The surface this antibody Fv covers on BolA, a cell division protein from Gammaproteobacteria, is mostly helical. Alanines and leucines form a nonpolar patch, with polar side chains and stretches of loop around it.

The target sequence is: MDAATVKALVLAQLPDCECHVQGEGANYDIDVVGDVFEGKRAVQRQQLVYAALSDNIADGSIHAVNIRTATPAERQAR

The starting design is: VH: EVKLVESGGDLVKPGGSLKLSCAASGFTFSLSWMSWVRQTPDKRLEWVATINIIGDKTYYPDSVKGRFTISRDNAKNTLYLQMSSLKSEDTAMYYCARDYVGPLFGLAYWGQGTTVTVSS VL: DIELTQSPSSLTVTAGEKVTMSCKSSQSLLFPKSGLNMLTWYQQKPGQPPKLLIYWASNRYSGVPDRFTGSGSGRDFTLTISSVQAEDLAVYYCQNTLNYPHTFGAGTKLELK

Predicted structure:
Amino acid sequence: MDAATVKALVLAQLPDCECHVQGEGANYDIDVVGDVFEGKRAVQRQQLVYAALSDNIADGSIHAVNIRTATPAERQAR
Amino acid sequence: EVKLVESGGDLVKPGGSLKLSCAASGFTFSLSWMSWVRQTPDKRLEWVATINIIGDKTYYPDSVKGRFTISRDNAKNTLYLQMSSLKSEDTAMYYCARDYVGPLFGLAYWGQGTTVTVSS
Amino acid sequence: DIELTQSPSSLTVTAGEKVTMSCKSSQSLLFPKSGLNMLTWYQQKPGQPPKLLIYWASNRYSGVPDRFTGSGSGRDFTLTISSVQAEDLAVYYCQNTLNYPHTFGAGTKLELK
Repeated sequence: MDAATVKALVLAQLPDCECHVQGEGANYDIDVVGDVFEGKRAVQRQQLVYAALSDNIADGSIHAVNIRTATPAERQAR
Repeated sequence: EVKLVESGGDLVKPGGSLKLSCAASGFTFSLSWMSWVRQTPDKRLEWVATINIIGDKTYYPDSVKGRFTISRDNAKNTLYLQMSSLKSEDTAMYYCARDYVGPLFGLAYWGQGTTVTVSS
Repeated sequence: DIELTQSPSSLTVTAGEKVTMSCKSSQSLLFPKSGLNMLTWYQQKPGQPPKLLIYWASNRYSGVPDRFTGSGSGRDFTLTISSVQAEDLAVYYCQNTLNYPHTFGAGTKLELK
């Protein structure tokens, strides 16, 4: 698995988001920004991104992911 | 093993209503976008409805919007299609399908289908 | 709505022949954020539901034999079977997965002589 493919999987699940992926092999850092996260708790946000990768985590092609999510407003307030 | 079993197909008169169910197993249903696709007697495939993982976004083509409602019960691993104001052109085999990764990918798993016939 | 035109509507071939079929889209299926084309191919054998063959225009789904190749970009897509086997007799459908409605082509039926 590579970072470009992980990004494509996340964007296939969340096509209206911005997505940045770093990593290689089976371990990735994933940053996702989108309006889809508005009004959602941290667990729901994680589940939305995780859903794109759940089969790959189950089959071992992805071992570990670190997922960070934000709305556009939250990113700007930093 | 992924398994999708549709039920509830029947013969109904025009203007009637029908509720289809799809029982899912062998995958984490609550992490999957789900769809209904129908196949008409002439073998044409038509996308009918899609629902996201938590059920707060639903999508329909104009041909069924306002008449069909997709819903899900993640606690029961069950997908539903409520159909109303049925027309003869709604006659088809209705498939439950799992969107693999999400809406941009495709439908990796399909059930066997349930038949809806709308006839006077 | 995106329209998909599949051609030919049917093919009759001898086992071992190379087969090529076309899917043409009324709009580009390129998704700029990933650089991938959101076109999916399905195989449907008689009495069975459709089965996913190719996703993102050229990626074979798990378990799909190497003789199946998807290609193309933008508006023009091709499915090629390099050496047709008896079990490949089916109807092949393409689907737009870029924009709702996620429309299907009318299919190409592959038959054996």

Numbering runs sequentially along each chain, and binder residues are marked VH or VL. Every structure and every shift in binding here comes from computation, with nothing measured. Each step makes one edit to the working design, the best one so far.

## Step 1: VH S32Y

VH S32, in CDR-H1, has no stable contact with the target. Is it fair to say that S32Y outperforms the starting design?

No, it is predicted to do far worse. The variant cannot be placed reliably on the target, so crowding by the much larger tyrosine is only a guess.

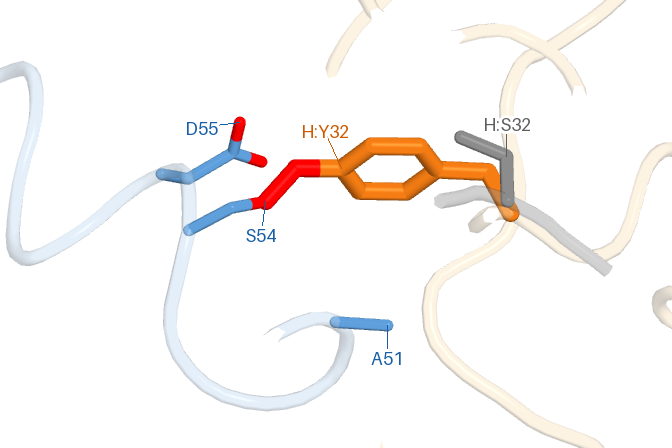
VH S32Y near target A51, S54 and D55, with the old side chain gray, the new one orange and target residues blue. Dashes in these pictures mark polar contacts in a single prediction; a bond that most other predictions lack is treated as absent in the text.

## Step 2: VH P103S

VH P103, in CDR-H3, rests against target Q13 and P15. Is complex formation favoured or disfavoured by P103S?

Strongly disfavoured, the prediction says, and no dependable pose emerges. Proline offers a nonpolar ring and restrains the backbone, so serine may cost the loop both packing and shape.

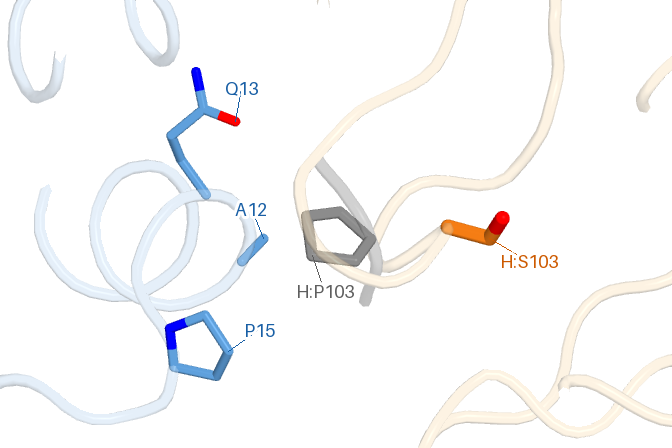
VH P103S, overlaid on the earlier design's pose, with target A12, Q13 and P15.

## Step 3: VH L31N

VH L31, in CDR-H1, lies against Y50 and A51 on a target helix. Can you say whether the binder attaches better after L31N?

It is expected to attach much less well, and its position becomes uncertain. Asparagine is close to leucine in size, but its polar amide probably makes a poor partner for a ring and a methyl group.

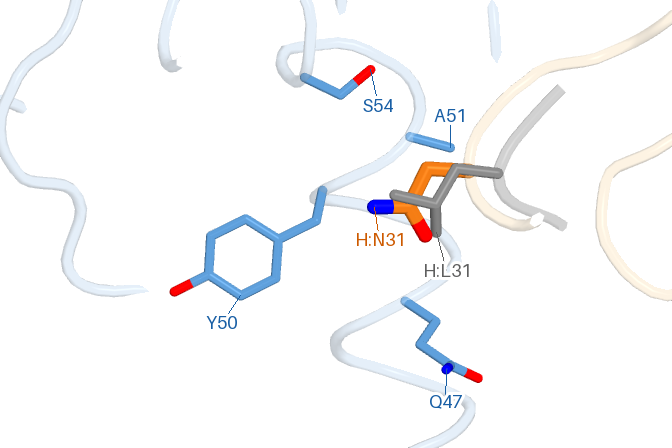
VH L31N with target Q47, Y50, A51 and S54.

## Step 4: VL K33W

VL K33, in CDR-L1, leans on target L11 and hydrogen-bonds to the backbone of target P15 and C17. Which way does K33W shift affinity?

Predicted affinity drops steeply, with no trustworthy pose to inspect. Lysine's flexible stem carries an amine that can serve several backbone carbonyls, a job the rigid indole is unlikely to manage.

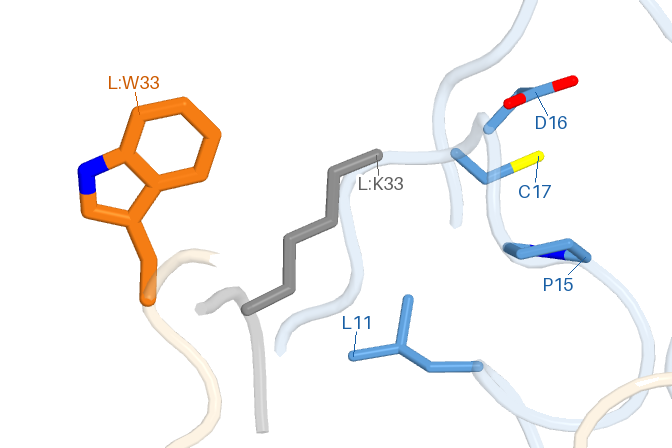
VL K33W, overlaid on the earlier design's pose, with target L11, P15, D16 and C17.

## Step 5: VH I54F

VH I54, in CDR-H2, only grazes target K40. Does the I54F variant outperform the working design?

Yes, by a wide predicted margin. The phenylalanine settles against target K40, Q44, Q47 and L48. Its ring probably reaches surface that isoleucine leaves uncovered, including the leucine and the carbon stems of the polar residues. VH I54F joins the working design.

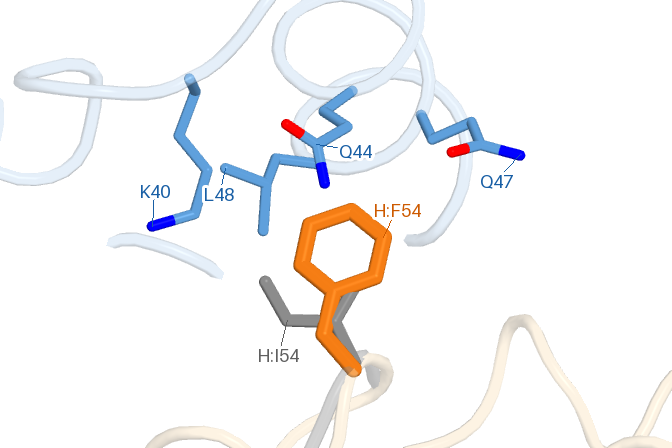
VH I54F with target K40, Q44, Q47 and L48.

## Step 6: VH S32Y

With VH F54 in place, VH S32 still makes no lasting target contact. Does S32Y favour or disfavour the complex in this setting?

It heavily disfavours the modelled complex, again leaving no reliable pose. The improvement in CDR-H2 apparently does nothing to accommodate tyrosine in CDR-H1.

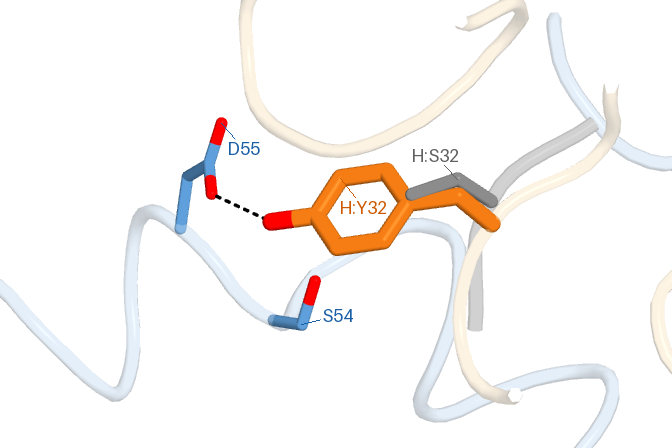
VH S32Y with target S54 and D55.

## Step 7: VH G102Q

VH G102, in CDR-H3, brushes target A12 and Q13. Would you expect the binder to attach better after G102Q?

The computed attachment is far weaker. Glutamine skims target L9, Q13, A51, A52 and D55, while packing is lost between VH L31 and target Y50, VH Y100 and target D55, and VH V101 and target L9. The added side chain seems to wedge the surfaces apart.

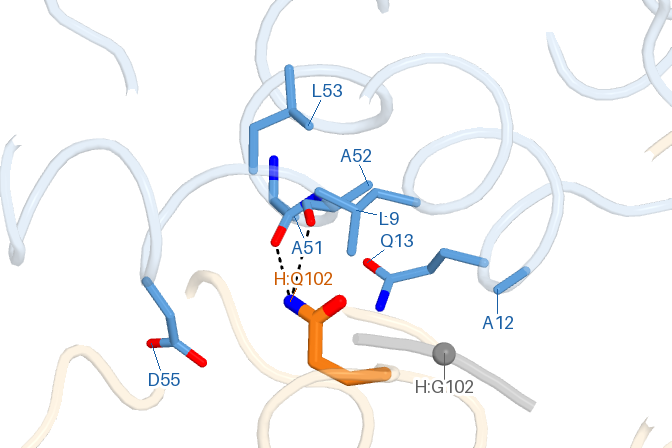
VH G102Q with target L9, A12, Q13, A51, A52, L53 and D55.

## Step 8: VH F105Y

VH F105, in CDR-H3, makes only glancing contact with target A12. In which direction does F105Y move affinity?

Downward, by prediction. Tyrosine lightly meets target L9 and A12, and VH V101 gains a backbone hydrogen bond to target Q13, but VL W56 loses its packing against target L9. The extra hydroxyl may disturb the neighbouring fit.

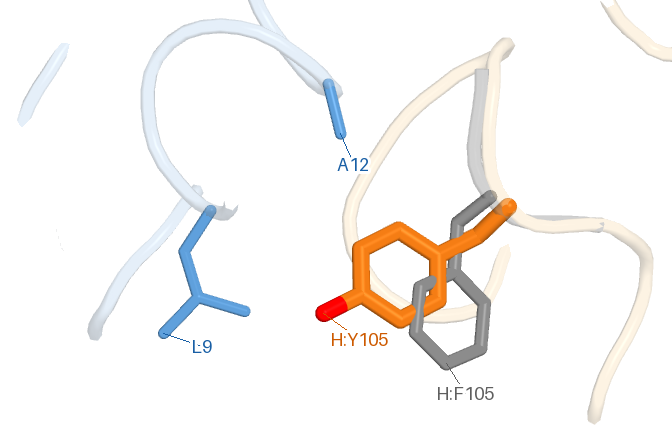
VH F105Y with target L9 and A12.

## Step 9: VH V101Y

VH V101, in CDR-H3, nestles against target L9 and A52. Is it true that V101Y beats the working design?

No, predicted performance is on par, and valine stays. Tyrosine keeps that packing and makes a hydrogen bond to target N56 and a backbone-to-backbone one with target Q13. However, VH W33 loses its hydrogen bond to the same glutamine, so gains and losses may cancel.

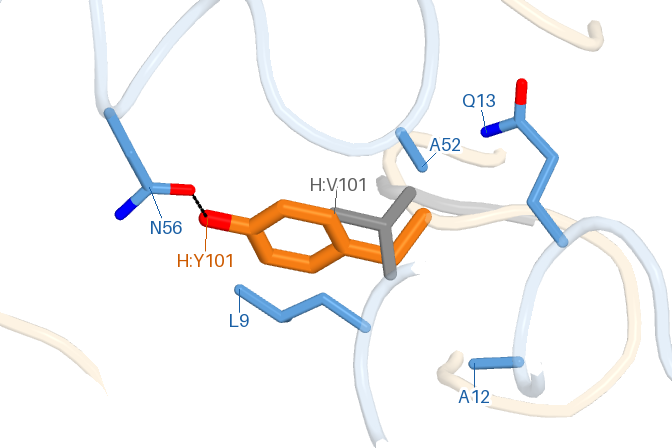
VH V101Y with target L9, A12, Q13, A52 and N56.

## Step 10: VH F105P

Return to VH F105 and its faint contact with target A12. Is complex formation helped or hindered by F105P?

Hindered, according to the prediction. Proline still grazes that alanine and VL S34 now meets target A8, but VH Y100 stops packing against target D55, as does VH V101 against target L9 and A52. Proline plausibly bends CDR-H3 out of shape. Taken with F105Y, this suggests that phenylalanine helps position its neighbours.

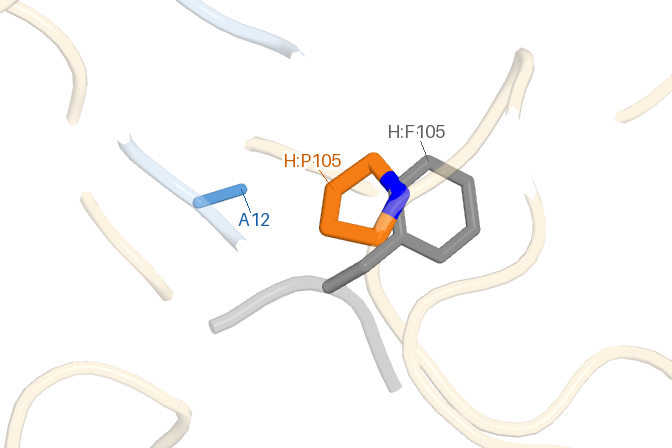
VH F105P with target A12.

## Step 11: VH L31V

VH L31 spans target Y50 and A51. Does the binder hold on better after L31V?

No, it is predicted to hold less well. Valine keeps target A51 but no longer reaches target Y50. The penalty is milder than the earlier one for asparagine, which suggests that both nonpolar character and length matter here.

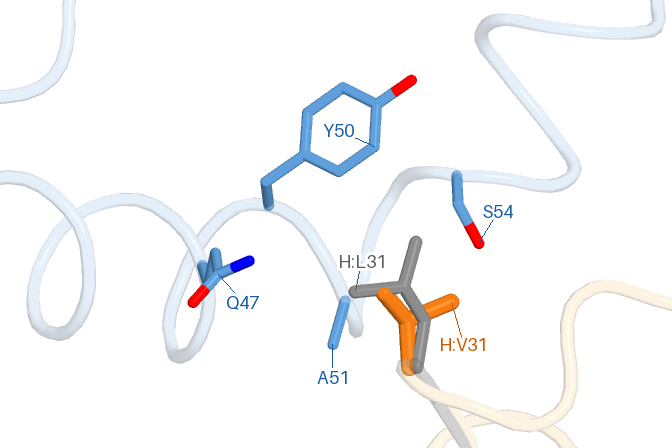
VH L31V with target Q47, Y50, A51 and S54.

## Step 12: VH W33E

VH W33, in CDR-H1, both presses against target Q13 and hydrogen-bonds to it. Does W33E send affinity up or down?

Expected affinity goes down. Glutamate keeps only marginal contact with the glutamine. It lacks the indole's broad face and its hydrogen-bond donor, which probably explains the loss.

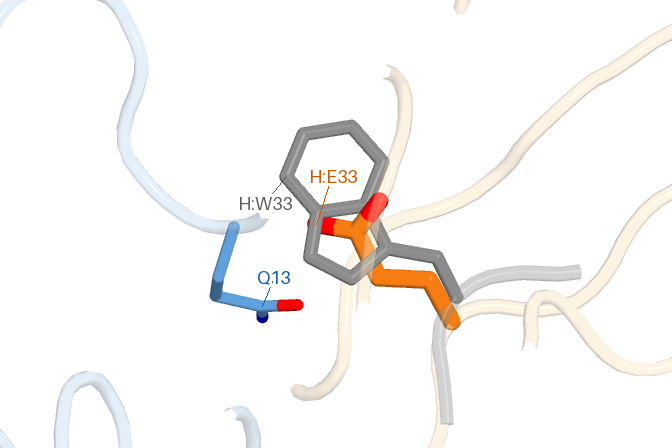
VH W33E with target Q13.

## Step 13: VH Y100H

VH Y100, in CDR-H3, sits against target D55. Can we say that Y100H outperforms the working design?

We can, as it is predicted to bind better. Histidine forms a hydrogen bond to the aspartate where tyrosine only packed. A carboxylate likely prefers a ring that offers it a well-placed NH. VH Y100H is carried forward alongside VH I54F.

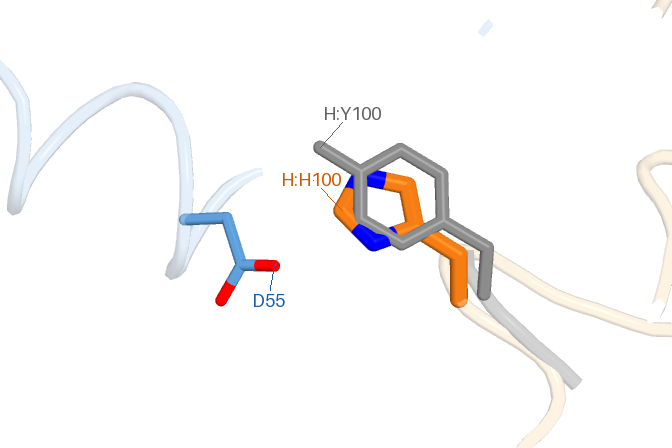
VH Y100H with target D55.

## Step 14: VL N99S

VL N99, in CDR-L3, has no persistent contact with the target. Is the complex favoured or disfavoured by N99S?

Neither, as modelled binding is about the same. Serine does not engage the target either, which fits the result, and the edit is not kept.

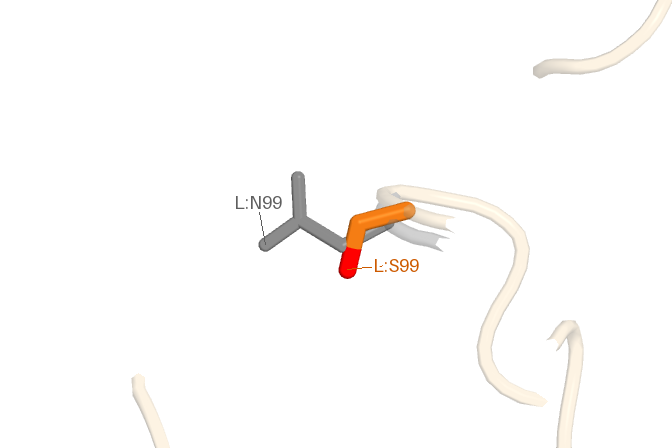
VL N99S, with no target residue close enough to be drawn.

## Step 15: VH S32Y

The working design now carries VH F54 and H100, and VH S32 remains without a regular target partner. Does the binder attach better after S32Y?

No, predicted attachment is much poorer. This time tyrosine hydrogen-bonds to target S54 and D55, while VH W33 loses its hydrogen bond to target Q13. That bond also disappears in the neutral VH V101Y variant, so it may not be the whole explanation. The repeated penalty suggests that the ring fits poorly here, even when it finds partners.

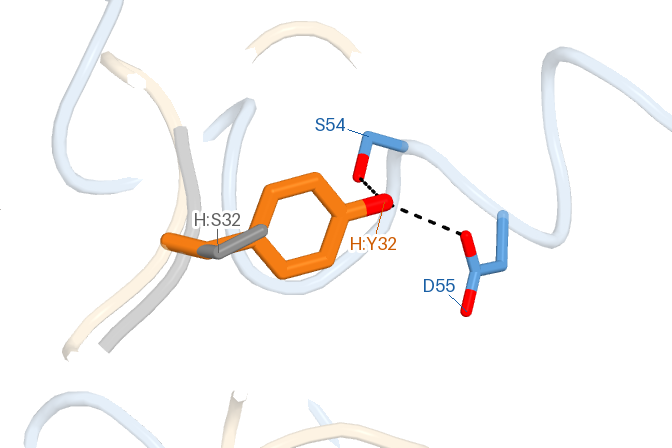
VH S32Y beside target S54 and D55.

## Step 16: VH R98H

VH R98, in CDR-H3, forms a salt bridge with target D55. Where would you expect R98H to take affinity?

Computed affinity falls. The salt bridge is gone, and histidine finds no lasting contact in its place. Shorter than arginine and mostly uncharged at neutral pH, it probably cannot serve the aspartate from this position as it does from VH position 100.

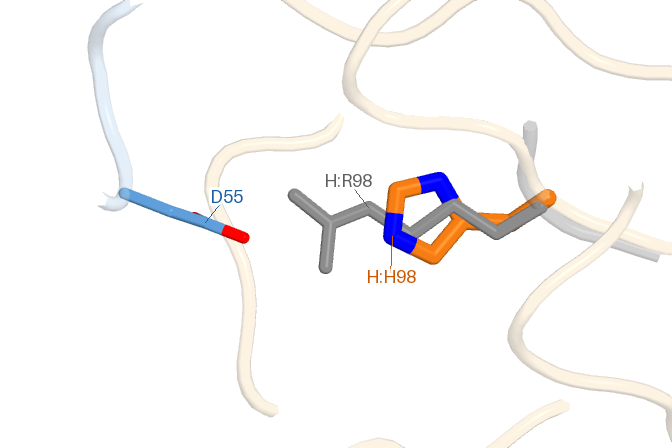
VH R98H with target D55.

## Step 17: VL Y100F

VL Y100, in CDR-L3, does not consistently touch the target. Is it accurate to say that Y100F improves on the working design?

No, the two are predicted to be about level, and tyrosine stays. Phenylalanine makes no stable contact either, so the hydroxyl appears to matter little to the interface.

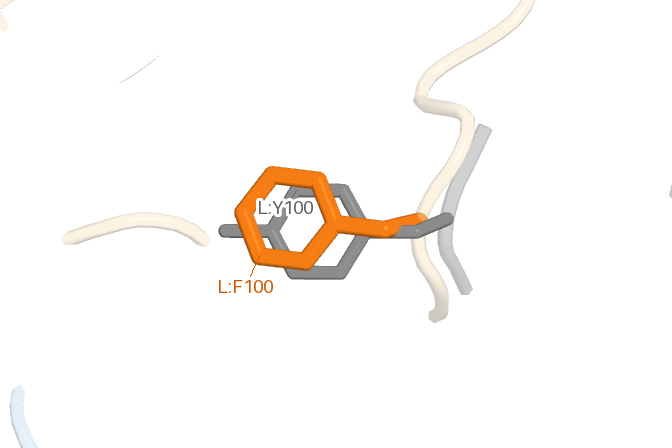
VL Y100F, with no target residue near enough to show.

## Step 18: VH K57S

VH K57, in CDR-H2, has no settled partner on the target. Does K57S favour or disfavour complex formation?

Neither, since the prediction hardly moves. Serine also stays out of the interface, suggesting that this charge contributes little. The working design keeps lysine.

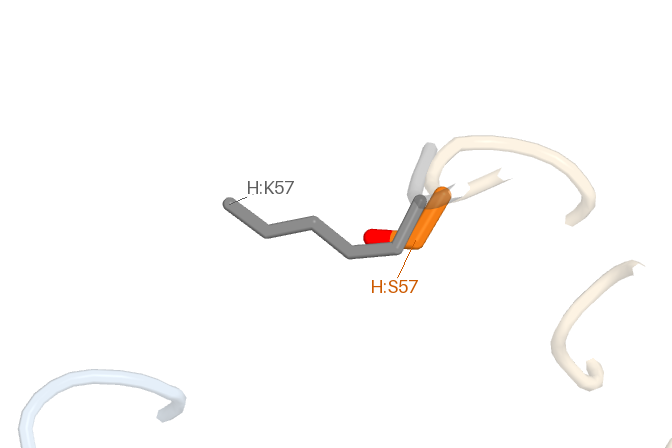
VH K57S, with no target residue close enough to appear.

## The resulting design

The best design overall carries VH I54F and VH Y100H. It is predicted to bind far better than the start, with moderate confidence in the modelled interface.

Its sequence is: VH: EVKLVESGGDLVKPGGSLKLSCAASGFTFSLSWMSWVRQTPDKRLEWVATINIFGDKTYYPDSVKGRFTISRDNAKNTLYLQMSSLKSEDTAMYYCARDHVGPLFGLAYWGQGTTVTVSS VL: DIELTQSPSSLTVTAGEKVTMSCKSSQSLLFPKSGLNMLTWYQQKPGQPPKLLIYWASNRYSGVPDRFTGSGSGRDFTLTISSVQAEDLAVYYCQNTLNYPHTFGAGTKLELK

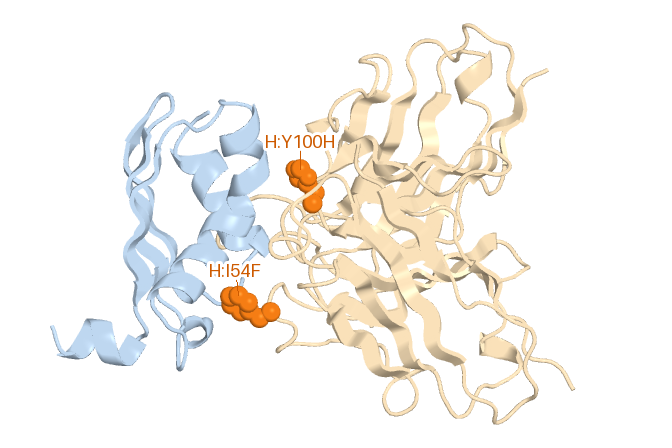
The whole final complex, with the target pale blue, the binder pale orange and the side chains changed by VH I54F and Y100H as orange spheres.

## What does this target want from a binder?

Along the target surface from K40 to A51, the predictions favour nonpolar side chains with enough reach: phenylalanine at VH 54 and leucine at VH 31. At target D55 they favour polar partners, with arginine at VH 98 for a salt bridge and histidine at VH 100 for a hydrogen bond. Around target Q13 and the following loop, they favour tryptophan at VH 33, proline at VH 103 and lysine at VL 33. VH 101 covers target L9 and A52 about equally well as valine or tyrosine.

The modelled interface also includes packing by VH I53, VH L104, VL F31 and VL W56, and a salt bridge from VH D56 to target K40, although no step tests them.

The predictions argue against tyrosine at VH 32, glutamine in place of VH G102, and tyrosine or proline in place of VH F105, even though the original residues have little or no target contact. They also argue against shorter or more polar residues at VH 31, and against trading away the existing polar bonds to target Q13, D55 and the loop backbone.